# Substitutions in a minibinder against a Pseudoruegeria DUF995 protein

The target was a DUF995 domain-containing protein from Pseudoruegeria, or possibly one domain of it. The site combined target strands, which carried W55, Y85, K105 and S107 among other residues, with loops around positions 40–43, 57–59 and 76–81.

Target sequence: MKAILAAVLALAPATGFAAEWKTLGENEILAVLAGASVEYIAARQEFLSSGDTIWDTGEKQLGHWTVNGGKYCSQWPPSSEITCYTVEQMVEDESRIRFTDPQGKVSNGRITGRK

Starting binder, a helical design of 94 residues: EEEEEEEDEEEIEELLREALRGSEVFREIREWLSRKEFRRLLRAIRRVARENGISASEALRRVEEAFSDMPFPVFPKLKAEQLIKIIERFFARQ

Folding the sequences together gives this model.
Amino acid sequence: MKAILAAVLALAPATGFAAEWKTLGENEILAVLAGASVEYIAARQEFLSSGDTIWDTGEKQLGHWTVNGGKYCSQWPPSSEITCYTVEQMVEDESRIRFTDPQGKVSNGRITGRK
Amino acid sequence: EEEEEEEDEEEIEELLREALRGSEVFREIREWLSRKEFRRLLRAIRRVARENGISASEALRRVEEAFSDMPFPVFPKLKAEQLIKIIERFFARQ
Repeated sequence: MKAILAAVLALAPATGFAAEWKTLGENEILAVLAGASVEYIAARQEFLSSGDTIWDTGEKQLGHWTVNGGKYCSQWPPSSEITCYTVEQMVEDESRIRFTDPQGKVSNGRITGRK
Repeated sequence: EEEEEEEDEEEIEELLREALRGSEVFREIREWLSRKEFRRLLRAIRRVARENGISASEALRRVEEAFSDMPFPVFPKLKAEQLIKIIERFFARQ
């Protein structure tokens, strides 16, 4: 079956100038996220080595995270649903990470500290 | 009083249609909140817009942008009041 593809990245002519992203494997995700603080547009997230994660918008929500099947996975009580994301890190700036959910939605974070 | 309530309801209904037509983020939020709760959220967005001297439509766009960058299904369990606080804090930092 042929995918219709779009050469969506019309930035190809300036390929040497586009940000390059590396997909992180399971051990790399753990190394990057464990103990990290990550900032988003309207929130901050702490990734604890315990497997707890804290989402902070001015109000804290406690969740649980793991790395499984080469992906970051989280669960946010009281929901029992687990959602898993591909994690990428910018080659030129290791503080920049992004998560892609199963529907292809991308969320951008910046690592601002550890522990 | 009744006139103000009718104008408010009509205005919020227009904003509701705009939000749901134009945004996967707001459609997702609508699935989690009751209609009454969702309307309360929209009233808060309109209020924040007025406090910041921007249109309600512009406030909707800014809220959508702020929420679109969240890598987890946070909305299934947040109440309208929690979402409103997030929005208020976001605009206070503008």

Nothing was tested in the laboratory: all structures and effects on binding were computed. Each trial was made from, and compared with, the best design so far, called the template.

## Trial 1: M70Q/P73H

M70Q/P73H was predicted to reduce binding. In the starting design, binder M70 lay in a loop against target A42 and W55, with its backbone hydrogen-bonded to target K105. Binder P73, in helix 5, only grazed target W76, T83 and Y85. The variant could not be placed reliably on the target. A polar amide may have suited the hydrophobic surface poorly, although losing the rigid proline could also have contributed. The template was unchanged.

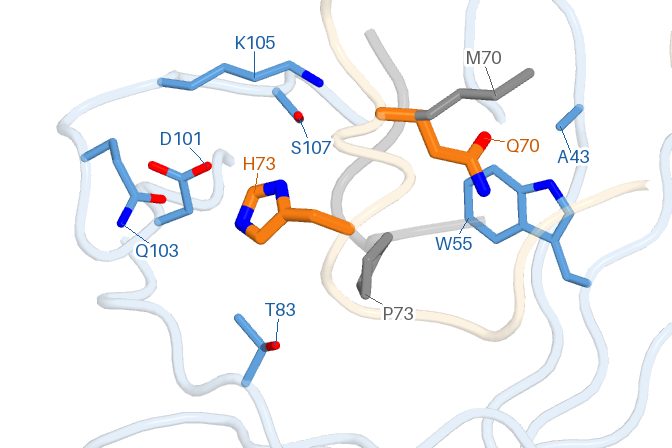
M70Q/P73H laid onto the earlier design's pose near target W55, T83 and K105, with old side chains gray, new ones orange and target residues blue. Only one of the repeated predictions is pictured each time, with dashes for its possible hydrogen bonds; the discussion ignores those that don't recur across predictions.

## Trial 2: M70H/P73K

In silico, M70H/P73K lowered affinity for the target, and it was dropped. Again no dependable pose emerged. Histidine has a flat ring but is much more polar than methionine, so it may have been a poor partner for target A42 and W55. Because binder P73 was also replaced in both trials, the two positions could not be separated.

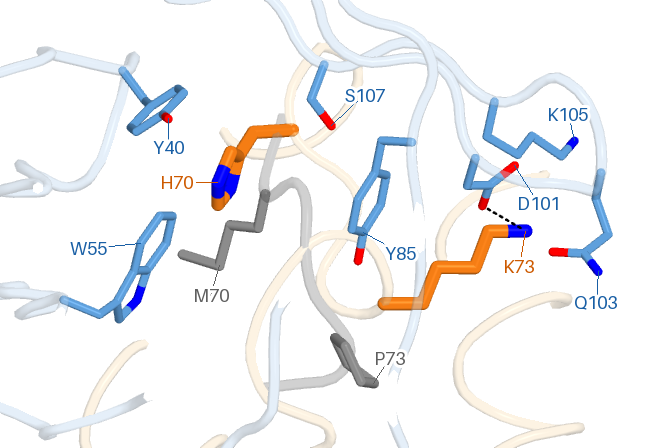
M70H/P73K with target Y40, W55, Y85 and K105.

## Trial 3: P71L/F72V

Following P71L/F72V, the binder was predicted to hold the target less tightly. Binder P71, in the loop, had nestled among target Y40, W55, Y85, F99 and S107, with a backbone hydrogen bond to Y85. Binder F72, in helix 5, had touched target W55 and W76. The variant's placement was uncertain. Both new residues were hydrophobic, which suggested a problem of shape or backbone geometry, since proline both restrains a loop and fits well against aromatic rings. The starting design remained the template.

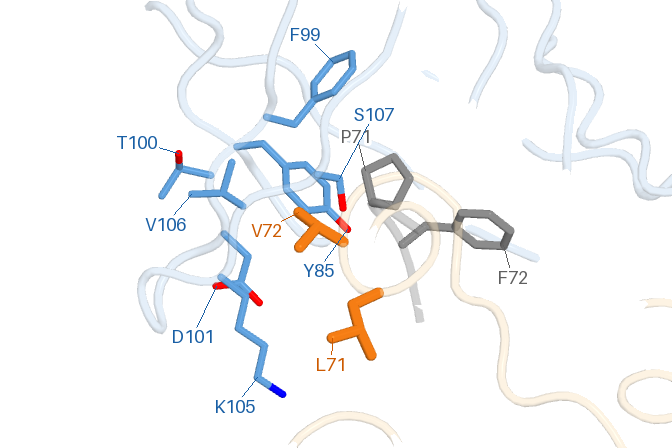
P71L/F72V with target Y85, F99, K105 and S107.

## Trial 4: P76R

P76R was expected to improve binding. Binder P76, in helix 5, had made no consistent contact, whereas the arginine just reached target E81. Nearby contacts shifted: binder D69 moved from packing against target I41 and N108 to Y40, W55 and S107, and binder P71 left target Y40. A positive charge near the glutamate may have helped, as may removing a proline from a helix, but so light a contact did not establish the cause. P76R was carried forward.

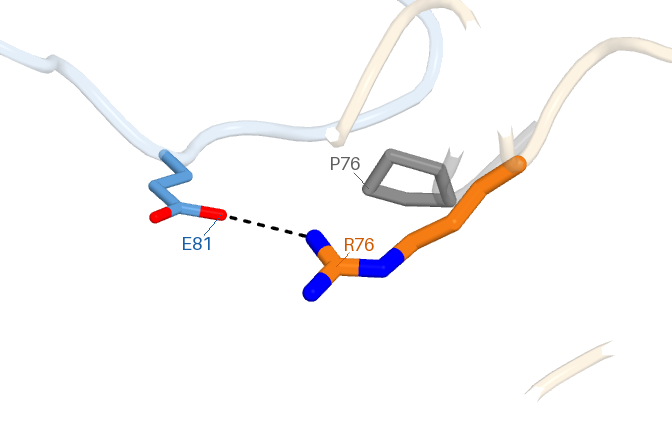
P76R with target E81.

## Trial 5: V74A/Q82P

The predicted outcome for V74A/Q82P, relative to the template, was a large loss. Binder V74, in helix 5, had rested against target W76, and binder Q82, in helix 6, had hydrogen-bonded to target E59. No credible complex was obtained. Alanine offers less surface to a tryptophan, while proline cannot donate a hydrogen bond and tends to distort helices, so either could have been responsible. Neither was kept.

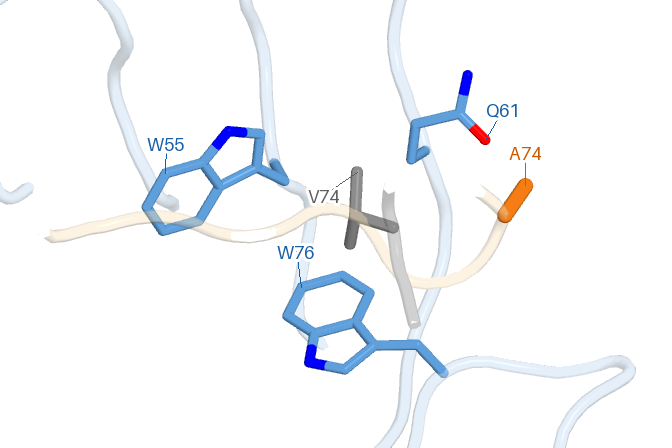
V74A laid onto the earlier design's pose, with target W55, Q61 and W76.

## Trial 6: M70F/Q82R

M70F/Q82R gave a large boost to predicted binding. In the template, binder M70 had been in contact only with target W55. The phenylalanine covered target A42, A43, W55 and T57, and its backbone hydrogen-bonded to target K105. At binder position 82, the hydrogen bond to target E59 became a salt bridge with added packing. Binder D69 gave up target W55 but gained hydrogen bonds with S107 and N108, while binder V74 reached W55.

A broad nonpolar ring plausibly suited the patch beside the tryptophan, and a positive charge suited the glutamate, although their shares of the gain were not resolved. This variant became the template.

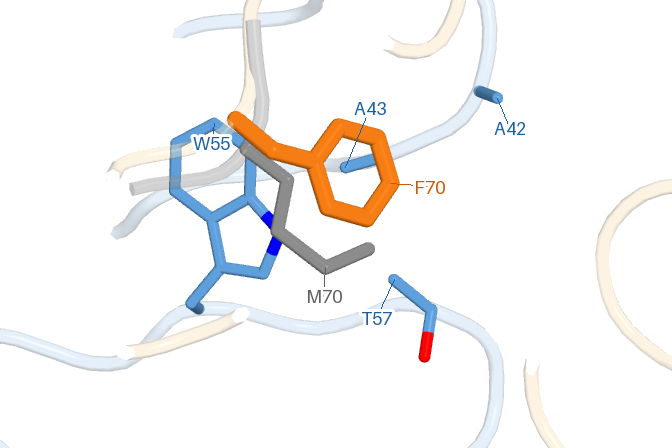
M70F with target A42, A43, W55 and T57.

## Trial 7: G22E/E64N

In silico, G22E/E64N lowered affinity sharply and was discarded. Neither binder position, in helices 1 and 4 respectively, touched the target consistently before or after. Elsewhere, binder D69, K77 and R89 lost hydrogen bonds to the backbone of target I41, P77 and T57, respectively, while binder V74 and R93 gained bonds to target Q61 and T57. Direct contacts did not explain the result; an effect on the binder's own shape was possible.

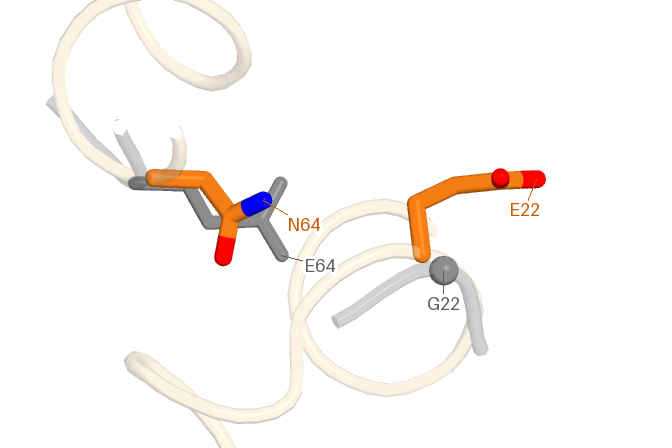
G22E/E64N with the old binder laid onto the new pose and no target residue near enough to be drawn.

## Trial 8: K77E/R82L

Following K77E/R82L, the binder was predicted to bind far less tightly. Binder K77, in helix 5, had lain along target Q61 and P78 and hydrogen-bonded to the backbone of target P77. Glutamate retained only the P78 contact, consistent with a carboxylate being unable to donate a hydrogen bond. Leucine at binder position 82 still touched target E59 but could not form the salt bridge. Both polar interactions probably mattered, and the template stood.

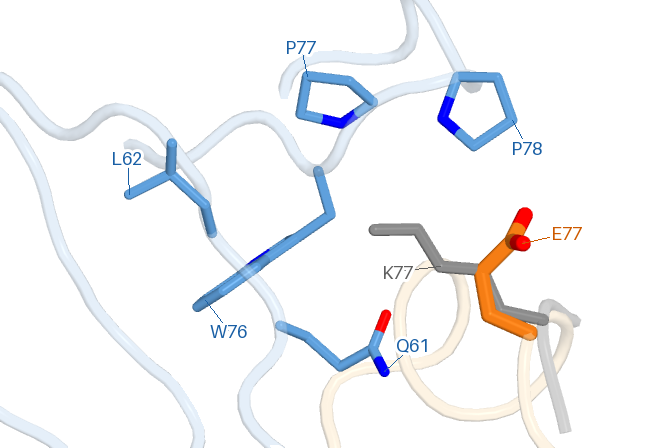
K77E with target Q61, W76, P77 and P78.

## Trial 9: S68E/K77E

S68E/K77E was expected to weaken binding greatly. Binder S68, in helix 4, had made a backbone hydrogen bond to target K105, and binder K77 had engaged the target loop at P77 and P78. The variant's position on the target was unresolved. A second large loss involving K77E cast suspicion on an acid there, although that substitution was never tested alone. The pair was not adopted.

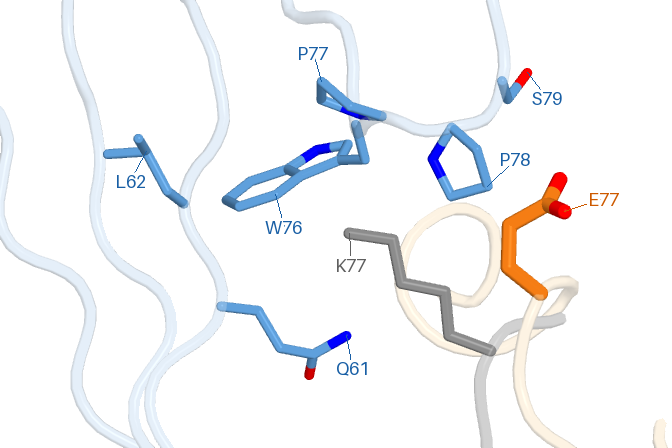
K77E with target Q61, P77, P78 and S79.

## Trial 10: D69V/R82Y

Against the template, the computed outcome for D69V/R82Y was a large loss. Binder D69, in helix 4, had contacted target Y40 and S107, hydrogen-bonded to the backbone of target I41 and N108, and bonded to S107 through its own backbone. The variant had no trustworthy pose. Valine could not replace the carboxylate's hydrogen bonds, and tyrosine lacked the charge that paired binder R82 with target E59. Either could have caused the loss, and the template was retained.

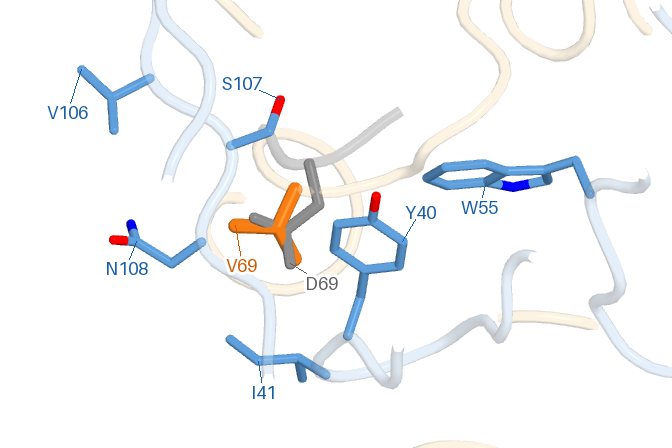
D69V laid onto the earlier design's pose, with target Y40, I41, S107 and N108.

## Trial 11: F70V

F70V greatly reduced predicted binding and was rejected. The binder's phenylalanine had spanned target A42, A43, W55 and T57, and with valine no convincing pose remained. This single substitution showed that hydrophobicity alone was insufficient at position 70. The short, branched side chain probably could not cover the patch as the ring had.

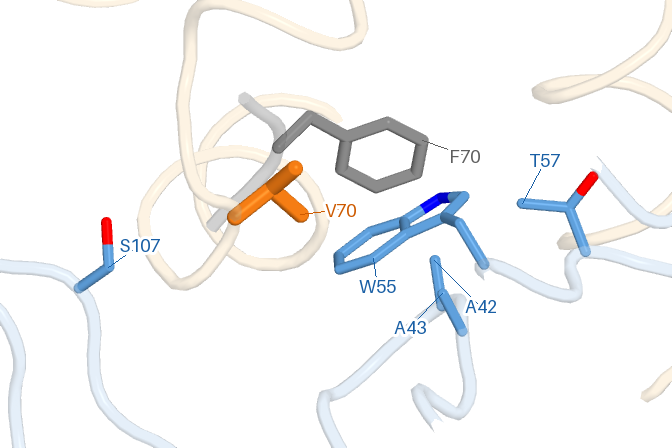
F70V with target A42, A43, W55 and T57.

## Trial 12: F70W/R89K

In silico, F70W/R89K lowered affinity by a wide margin. The binder's new tryptophan kept the same target partners as phenylalanine, including the backbone hydrogen bond to K105. Binder R89, in helix 6, had hydrogen-bonded to the backbone of target T57 and lain against G58, whereas lysine only brushed them. The visible loss was thus at position 89, where arginine's longer reach may have mattered, but a poorer fit of the bulkier ring could not be excluded. Neither substitution was retained.

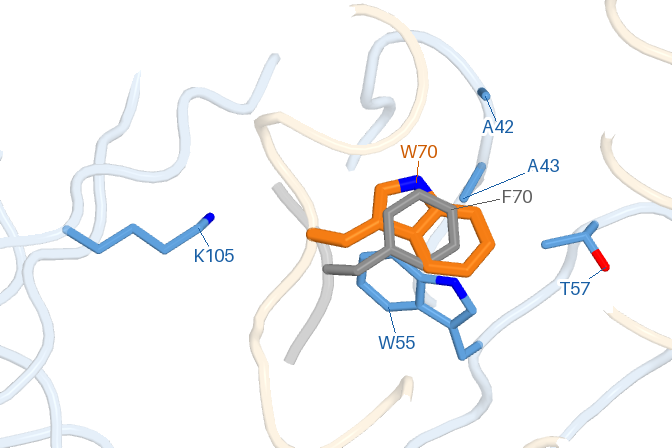
F70W with target A42, A43, W55 and T57.

## Trial 13: F72D/F90V

Following F72D/F90V, the binder was predicted to bind more tightly. Binder F72 no longer had a consistent target contact in this template. Aspartate there formed a salt bridge with target K105, though it also lay near the like charge of target D101. At binder position 90, in helix 6, the smaller valine contacted target A42 in place of I41.

Binder P73 gained packing against target S79, and binder R82 and R93 gained hydrogen bonds to target T57 and I41, respectively. Binder S68 and D69 lost their bonds to target K105 and I41, and binder F70 left target A43. The new salt bridge and a resettling of helix 6 were both plausible contributors. The pair was carried forward.

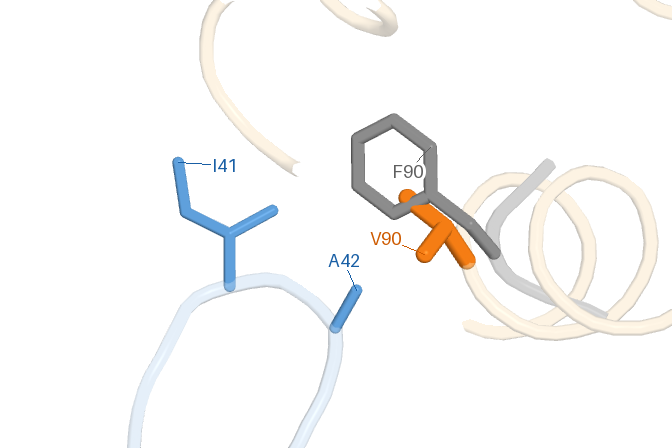
F90V with target I41 and A42.

## Trial 14: G22E/R93K

G22E/R93K was expected to weaken binding substantially. Binder R93, in helix 6, had hydrogen-bonded to the backbone of target I41, and lysine made no lasting contact despite keeping the charge. Binder position 22 again stayed clear of the target. Arginine's reach may have been needed, but G22E had now appeared in two large losses and may have carried a structural cost of its own. The template did not change.

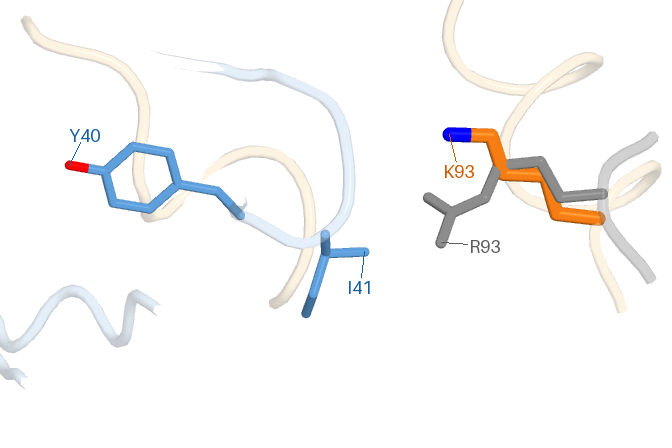
R93K with target Y40 and I41.

## Trial 15: R61V/K77N

The modelled outcome for R61V/K77N was a large loss relative to the template. Binder position 61, in helix 4, had no regular target contact with either residue. Binder K77 by now only skimmed target Q61, P77 and P78, and asparagine similarly skimmed target W76 and S79. Elsewhere, binder E65, D69 and F70 lost packing against target I41, S107 and T57, respectively. The local changes seemed too small to explain the result, suggesting a wider shift of helix 4 and the following loop. The variant was set aside.

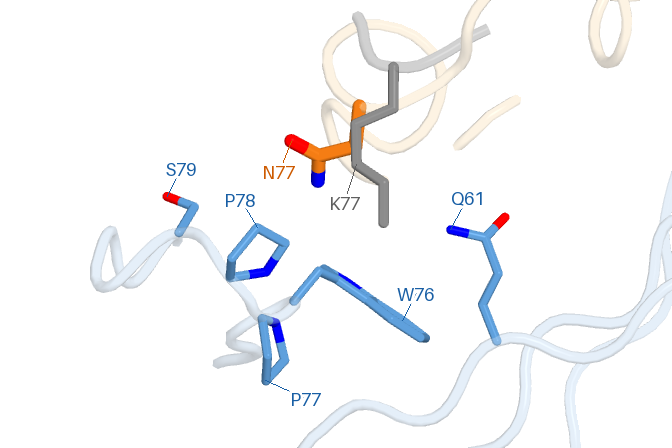
K77N with target Q61, W76, P77, P78 and S79.

## Trial 16: E65L/F91L

E65L/F91L markedly reduced predicted binding and was not kept. Leucine at binder position 65, in helix 4, touched target I41 just as glutamate had. Binder position 91, in helix 6, had no stable target contact before or after. Binder D69 lost its backbone hydrogen bond to target S107, and binder D72 moved away from both target K105 and D101. The effect appeared indirect, perhaps arising from altered packing within the binder.

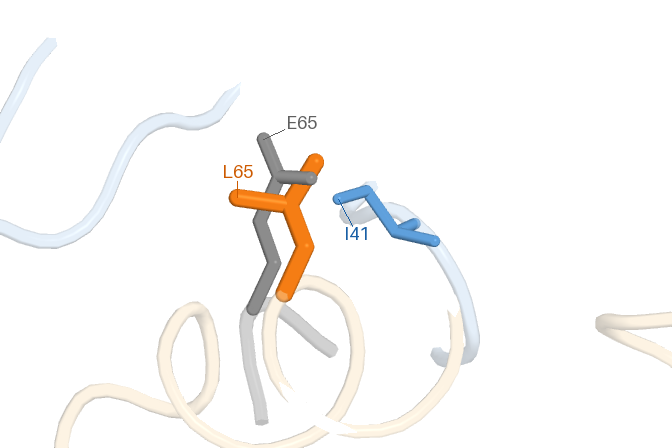
E65L with target I41.

## Final design

The best design came from trial 13 and carried M70F/F72D/P76R/Q82R/F90V. It was predicted to bind far better than the starting design, with a confidently modelled interface in which binder R76 formed a salt bridge with target E81.

Final sequence: EEEEEEEDEEEIEELLREALRGSEVFREIREWLSRKEFRRLLRAIRRVARENGISASEALRRVEEAFSDFPDPVFRKLKAERLIKIIERVFARQ

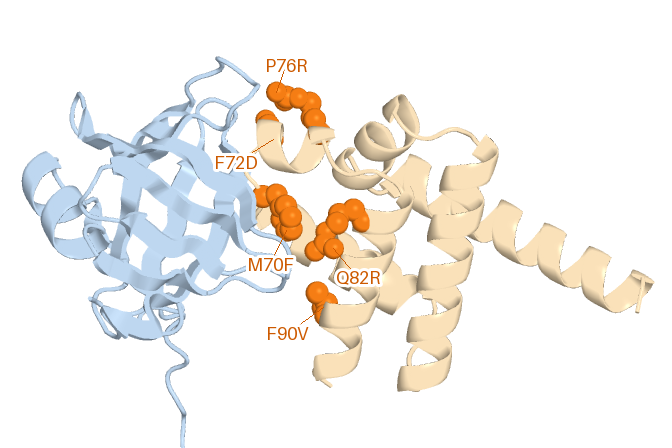
The final complex, with the target pale blue, the binder pale orange and side chains that differ from the start as orange spheres.

## What the predictions favored

The predictions favored a hydrophobic center on target W55 and W76. Phenylalanine at binder position 70 covered target A42, W55 and T57, while binder P71, P73 and V74 lay against one or both tryptophans. Binder I86 and V90 added nonpolar contacts with target T57 and A42.

Around this center, the preferred designs matched the target's charges: binder R76 with E81, binder R82 with E59, and binder D72 with K105. They also bonded to the target's backbone, through binder D69 to N108, binder R89 to T57 and binder R93 to I41.

The clearest thing to avoid was a short, branched side chain such as valine at binder position 70. Other cautions came from paired substitutions and were less certain: polar residues or tryptophan at 70, loss of P71 or P73, valine at 69, alanine at 74, replacement of K77, an uncharged residue at 82, and lysine for arginine at 89 or 93. Variants that changed binder G22, R61, E64 or F91 also had much weaker predicted binding, so positions away from the interface could not be assumed free to vary.